The target was a YCII-related domain-containing protein from Nitrososphaerota.

Target sequence: MPYFVVLLETIAGVEPTQNQRRSHLDHLASLKARGILFASGRFKDGSGGLYILEAKNIEEARSLAESDPYVKFGLRRCTVKEWDRVY

Starting nanobody, numbered sequentially along the chain: QVQLQESGGGLVQPGGSLRLSCSASGSISNFKVLGWYRQALGKQRELVANIASDGDTMYIDSVKGRFTISRDNAKNMVYLQMNSLKPEDTAVYFCNAYSYSIRRGPYEKLYWGQGTQVTVSS

The predicted pose of the binder on its target:
């Protein structure tokens, strides 16, 4: 199963509320329960975070990323890249 | 490229209502998110409400149940119905439109209106 990085970066002047952050965490918990969330974390410098998906192809990974409330509501800049996991 | 213009602000008593309108110079169906922000005197601009392209809405807690965001794609309009207004709702309200392509990396378009003043006072 291919791996995909979903990179989420902060947008100047745009801050998620606590309820929006909870909705994002619920999205991640749903992906984990489905066995397709490989890893997730925030950057220590506050610039954003990333999570890593197992998906069939890039189109599925993009669809999953776009269902994230952070992406859906324009609260983070989103980039999706296929990731060749070596270790 | 796209210009946003707010209207409908004004002076209103506590408990009153106002409807803000935001007119776009182009089609709003292309924007991922449309929203309303507000900035009170001496404070930073804060989110009030967003509406996504699928019609789902999100509100900050202080306005939930009192404010309703909506969109009319045919008329290129975004609305904010504000009910049960309180003095703490006094601010300049800004319409916002966000277009972003996840497929091309960080190519984004973020547009702001000029703002409309809402004053809630006895």
């Amino acid at each position: 199963m291919p791996y995909f990085v979903v990179l989420l970066e902060t947008i100047a002047g745009v801050e998620p509320t606590q309820n929006q952050r909870r909705s994002h965490l619920d999205h991640l918990a749903s992906l984990k329960a489905r066995g397709i969330l490989f890893a997730s974390g925030r950057f220590k410098d506050g610039s954003g975070g990333l999570y890593i998906l197992e998906a069939k192809n890039i189109e599925e990974a993009r669809s999953l990323a776009e269902s994230d409330p952070y992406v859906k509501f324009g609260l983070r800049r989103c980039t999706v890249k296929e990731w060749d996991r070596v270790y | 490229q796209v210009q946003l213009q707010e209207s409908g602000g004004g002076l209103v008593q506590p408990g009153g209502s106002l409807r803000l309108s935001c007119s776009a110079s182009g089609s709003i169906s292309n924007f991922k998110v449309l929203g309303w922000y507000r900035q009170a005197l001496g404070k930073q601009r804060e989110l009030v409400a967003n509406i996504a392209s699928d019609g789902d809405t999100m509100y900050i807690d202080s306005v939930k149940g009192r404010f309703t965001i909506s969109r009319d794609n045919a008329k290129n309009m975004v609305y904010l119905q504000m009910n049960s207004l309180k003095p703490e709702d006094t601010a300049v309200y800004f319409c916002n439109a966000y277009s972003y392509s996840i497929r091309r990396g960080p190519y984004e378009k973020l547009y702001w209106g000029q703002g409309t003043q809402v004053t809630v006072s006895s």

Every structure and outcome here reflects a computed view of the interface, and none was measured in a lab.

The first trial gave the binder asparagine in place of Ser53 and leucine in place of Met58, both in CDR2. Predicted recognition of the target was about equal to that of the starting design, which remained the reference, the best design so far. Position 53 made no lasting contact in either form, while leucine rested on the target's Gln20 and Phe73 just as methionine had.

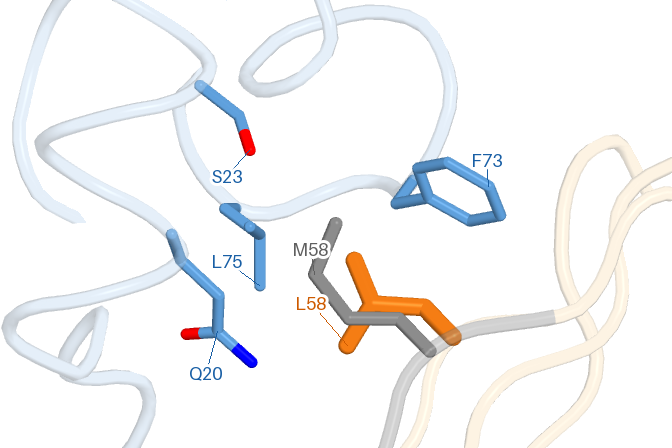
Leucine (orange) in place of the binder's Met58 (gray), with target residues including Gln20 and Phe73 in blue. Each close-up shows one of several predicted models, with close polar atoms joined by dashes; the text follows the consensus of the predictions, so the two can differ.

The next variant, with arginine in place of both Lys32 in CDR1 and Glu108 in CDR3, was predicted to bind far less tightly than the reference. Lys32 had only grazed the target's Lys72, but Glu108 had formed a salt bridge with its Arg77. The variant could not be placed reliably, though turning that attraction into a repulsion was a plausible cause.

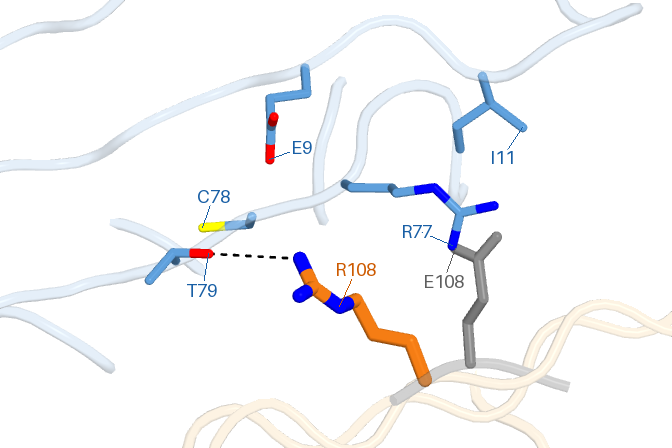
Arginine in place of Glu108, near the target's Glu9, Ile11 and Arg77.

Glutamate in place of Asp56 in CDR2, with valine in place of Tyr100 in CDR3, made a much worse predicted binder. Asp56 had lain against the target's Lys72 and paired with its charge, whereas Tyr100 had no steady partner. No dependable complex emerged to show whether the longer acid or the smaller, branched valine was responsible.

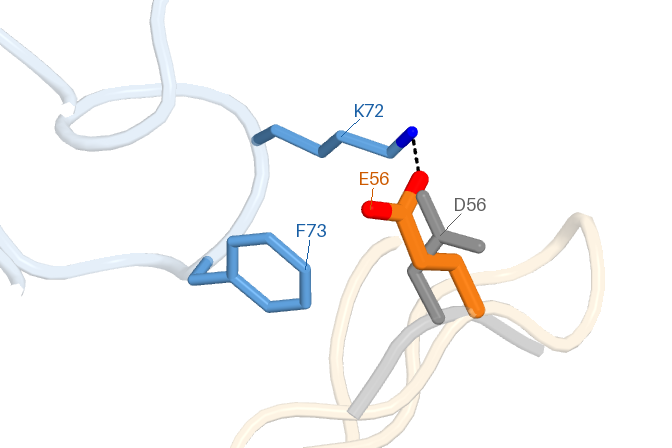
Glutamate in place of Asp56, beside the target's Lys72 and Phe73.

As a variant of the reference, asparagine in place of Asp54 with phenylalanine in place of Tyr100 was expected to be a weaker binder. Its position on the target was uncertain. Asp54, in CDR2, had also formed a salt bridge to the target's Lys72, which a neutral amide cannot do, but losing the tyrosine hydroxyl may have mattered too.

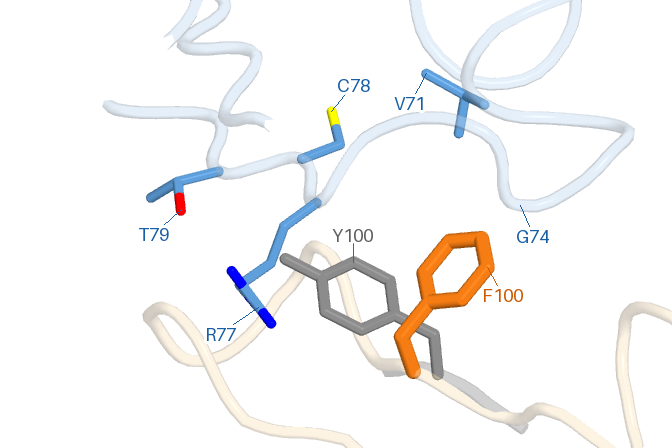
Phenylalanine in place of Tyr100, near the target's Val71, Gly74 and Arg77.

With arginine in place of Asn50 in CDR2 and tyrosine in place of Pro106 in CDR3, modelled recognition was poorer than in the reference. Asn50 had brushed the target's Phe73 and Leu75, and Pro106 its Arg77. The larger side chains may have crowded these spots, although the model offered no firm arrangement to confirm it.

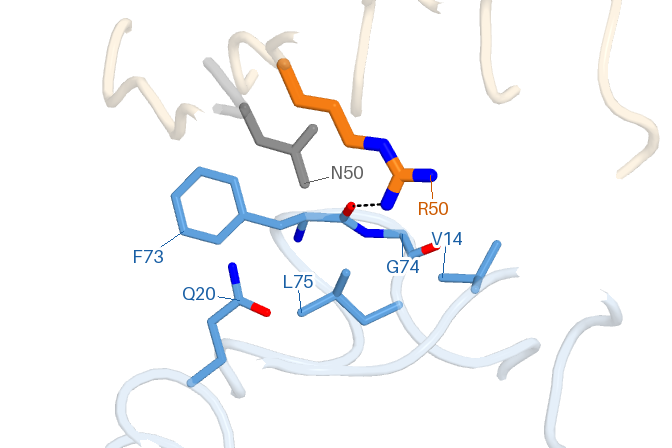
Arginine in place of Asn50, near the target's Phe73, Gly74 and Leu75.

The variant carrying serine in place of Asp56 and valine in place of Ile102 was computed to bind less tightly. Ile102, in CDR3, had nestled against the target's Glu66, Cys78 and Val80. Valine offered that patch less nonpolar surface, and serine had no charge for the target's Lys72. Either loss could have hurt, and the new contacts remained unresolved.

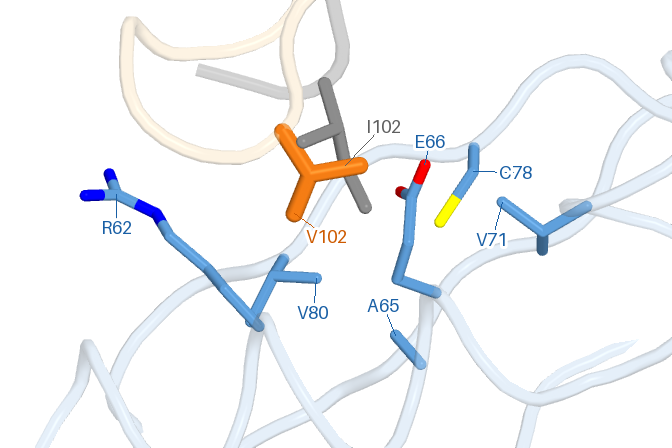
Valine in place of Ile102, by the target's Glu66, Cys78 and Val80.

Isoleucine in place of Val33 in CDR1, with leucine in place of Ile102, brought essentially no change in predicted binding. The longer Ile33 kept the target's Phe73 and also reached its Lys72 and Gly74. Leu102 traded the target's Val80 for its Arg62, adding a backbone hydrogen bond there, and the binder's Arg103 no longer sat close to that like charge. These promising contacts brought no clear gain, so the starting design stayed the reference.

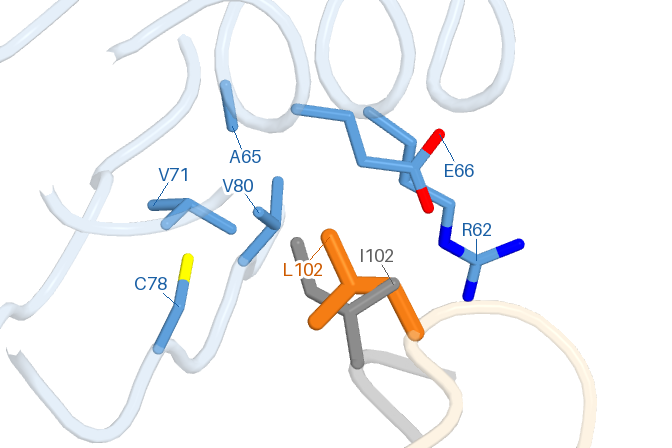
Leucine in place of Ile102, among the target's Arg62, Glu66, Cys78 and Val80.

Combining tryptophan in place of Val33, isoleucine in place of Met58 and histidine in place of Arg103 gave a far weaker binder in the prediction. Val33 and Met58 had both leaned on the target's Phe73, and Arg103 in CDR3 had paired with its Glu59. Crowding around Phe73 or a lost salt bridge could explain the drop, but there was no trustworthy structure to check.

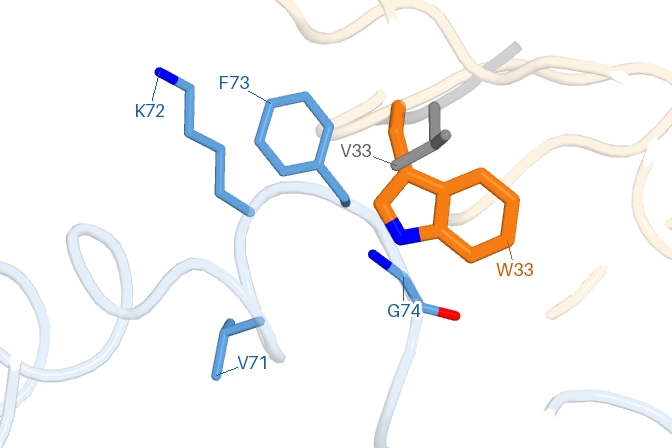
Tryptophan in place of Val33, near the target's Lys72, Phe73 and Gly74.

With tryptophan in place of Tyr100 and leucine in place of Ile102, predicted recognition improved, and this design became the reference. Where tyrosine had found no stable contact, the broader indole ring lay on the target's Val71 and Gly74. Glycine has no side chain, so a flat ring can approach it closely. Leu102 again met the target's Arg62, Glu66 and Cys78. Since leucine had only tied when paired with Ile33, tryptophan seemed the likelier contributor, though it was not tested alone.

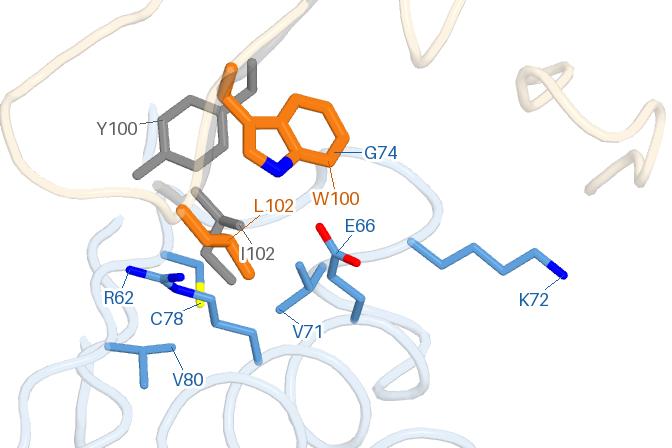
Tryptophan in place of Tyr100 and leucine in place of Ile102, with the target's Arg62, Glu66, Val71 and Gly74.

A variant with tryptophan in place of Asp56 and asparagine in place of Leu102 was expected to bind much less tightly than this reference. It had no convincing placement. Asp56 had touched the target's Lys72 and Phe73, and tryptophan swapped its complementary charge for bulk. Asparagine put a polar amide where leucine had fitted against the target's Cys78, so both replacements may have been costly.

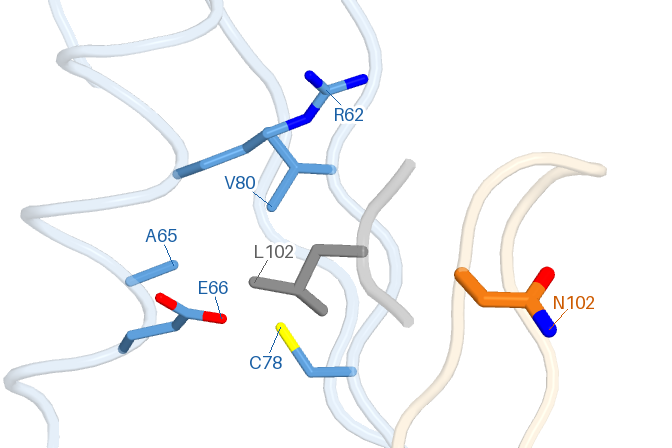
Asparagine in place of Leu102, overlaid on the earlier design's pose, with the target's Arg62, Glu66 and Cys78.

Histidine in place of Asp54, with aspartate in place of Glu108, made a worse binder by prediction. The original acids had formed salt bridges with the target's Lys72 and Arg77, respectively. Histidine gave up the negative charge while aspartate only shortened its reach, which cast more suspicion on position 54, although the bound geometry was unclear.

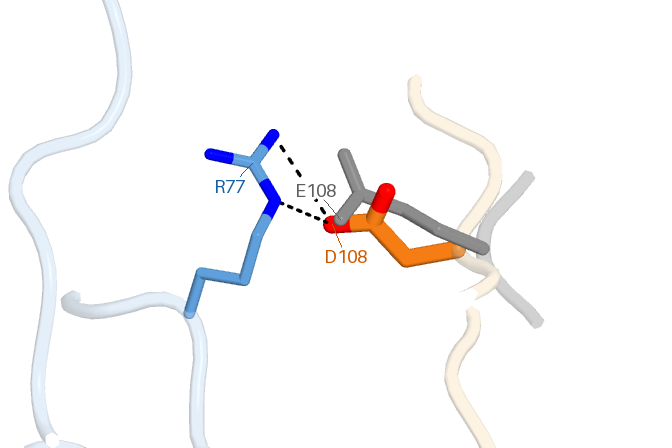
Aspartate in place of Glu108, next to the target's Arg77.

Leucine in place of Met58, glycine in place of Pro106 and aspartate in place of Tyr107 together gave a stronger predicted binder, and all three were carried forward. Leu58 kept the target's Gln20 and Phe73 but let go of its Leu75, and the binder's Ile60 lost touch with the target's Thr17. Positions 106 and 107 had no steady contact before or after. The contacts did not explain the gain; altered CDR3 flexibility or charge was one possibility.

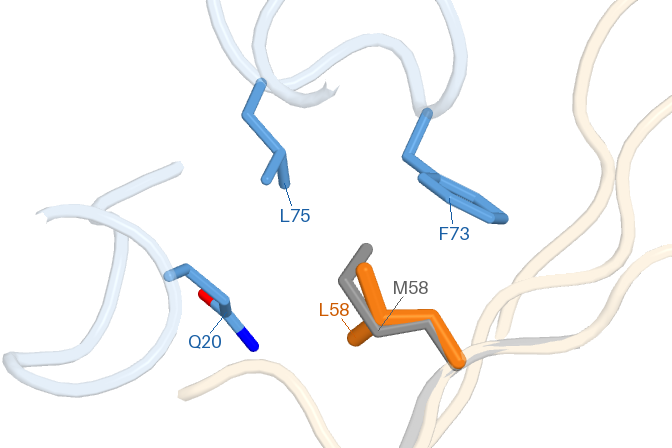
Leucine in place of Met58, near the target's Gln20, Phe73 and Leu75.

With threonine in place of Asp54 and aspartate in place of Glu108, computed recognition was far poorer than in the reference. Asp108 preserved both the packing and the salt bridge with the target's Arg77. Thr54, however, only skimmed the target's Lys72, where aspartate had made a salt bridge, so it was the more likely source of the decline.

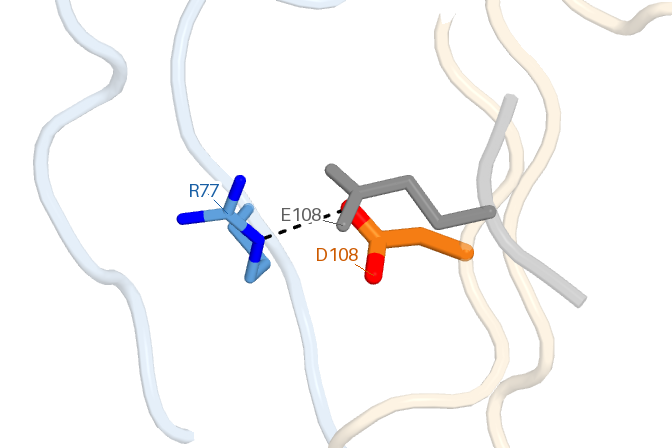
Aspartate in place of Glu108, shown with the target's Arg77.

The variant with threonine in place of Ala52 in CDR2 and aspartate in place of Glu108 was predicted to bind more tightly, and it became the reference. Thr52 sat against the target's Lys72 and Phe73 as alanine had, perhaps filling the space more fully, and Asp108 again paired with its Arg77. This strengthened the case against Thr54 in the previous trial. Yet Asp54 lost its salt bridge here, so the loss of that bond alone seemed insufficient to explain the earlier drop.

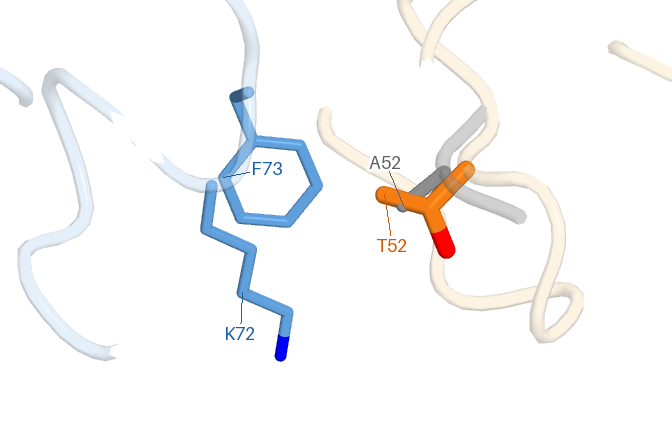
Threonine in place of Ala52, beside the target's Lys72 and Phe73.

Isoleucine in place of Leu102 and glutamate in place of Asp108, both returns to starting residues, made a worse modelled binder. Glu108 still paired with the target's Arg77, while Ile102 regained the target's Val80 but lost the packing and hydrogen bond at its Arg62. The binder's Trp100 also shifted, leaving the target's Val71, Gly74 and a hydrogen bond with Glu66 for Arg77 and Cys78. This suggested that the CDR3 residues fitted as a unit.

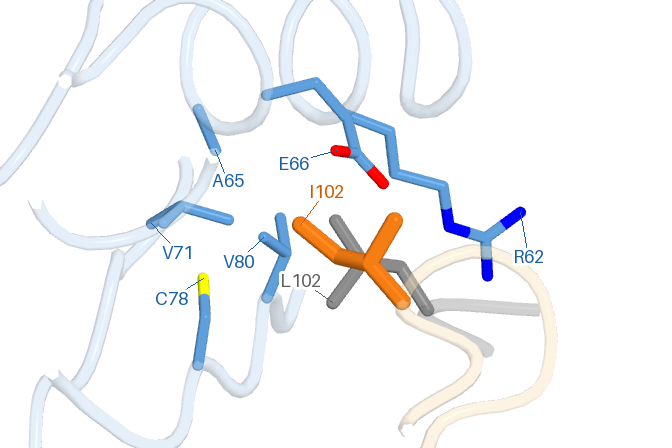
Isoleucine in place of Leu102, among the target's Arg62, Glu66, Cys78 and Val80.

Built on the same reference, phenylalanine in place of Tyr98 in CDR3 with glycine in place of Asp108 was expected to be a much weaker binder. Phe98 retained tyrosine's contacts with the target's Ile11 and Gly74. Gly108 managed only a backbone hydrogen bond to the target's Arg77, and the binder's Trp100 lost its hold on the target's Glu66 and Gly74. The missing salt bridge at 108 was the simplest explanation, though the tyrosine hydroxyl could also have counted.

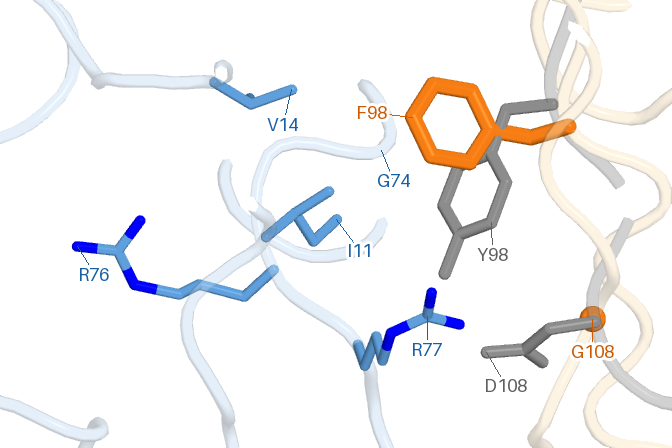
Phenylalanine in place of Tyr98 and glycine in place of Asp108, with the target's Ile11, Gly74 and Arg77.

With leucine in place of Gly55 in CDR2 and aspartate in place of Ser101 in CDR3, predicted recognition improved over the reference, and both replacements were kept. Neither position engaged the target consistently, before or after. Elsewhere, the binder's Leu102 lost its backbone hydrogen bond to the target's Arg62, and the binder's Arg103 no longer held its charge close to that residue. Reduced repulsion may have helped, but direct contacts gave no answer.

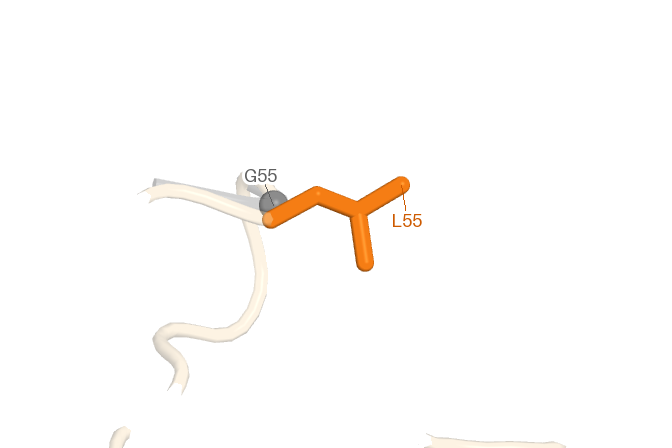
Leucine in place of Gly55, with no target residue near enough to be drawn.

That design was the best overall, and was predicted to bind far better than the start: QVQLQESGGGLVQPGGSLRLSCSASGSISNFKVLGWYRQALGKQRELVANITSDLDTLYIDSVKGRFTISRDNAKNMVYLQMNSLKPEDTAVYFCNAYSWDLRRGGDDKLYWGQGTQVTVSS

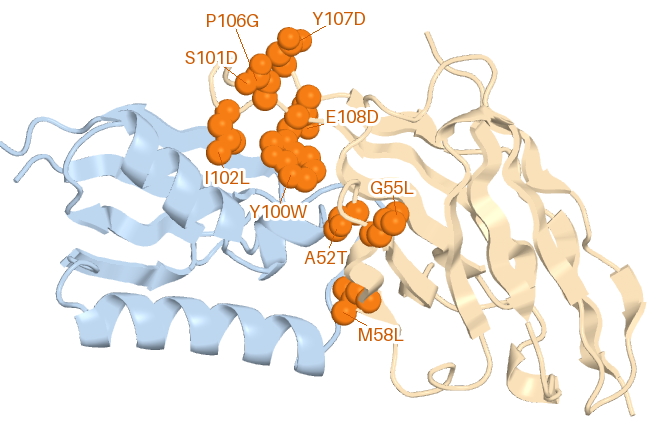
The final complex, with the target in pale blue, the binder in pale orange and side chains that differ from the start as orange spheres.

Taken together, the predictions favored a binder that surrounded the target's Phe73 with modestly sized side chains: valine at 33, threonine at 52 and leucine at 58. They also favored acids facing the target's positive charges, with aspartate at 56 for Lys72 and aspartate or glutamate at 108 for Arg77. In CDR3, the preferred set was Tyr98 against the target's Ile11 and Gly74, Trp100 over its Val71 and Gly74, and Leu102 on its Arg62, Glu66 and Cys78. The binder's Lys32 added a salt bridge to the target's Glu66, while framework residues Tyr37 and Trp112 met the target's Val14, and Asp61 its Asn19.

The designs that fared poorly in prediction included those that removed or reversed the charge at 108, replaced Asp54 or Asp56, put a smaller or polar residue at 102, or brought much more bulk to 33 or 50. Because replacements always came in groups, these preferences were inferences, but they pointed toward snug nonpolar packing, a broad aromatic ring at 100, and negative charges opposite the target's Lys72 and Arg77.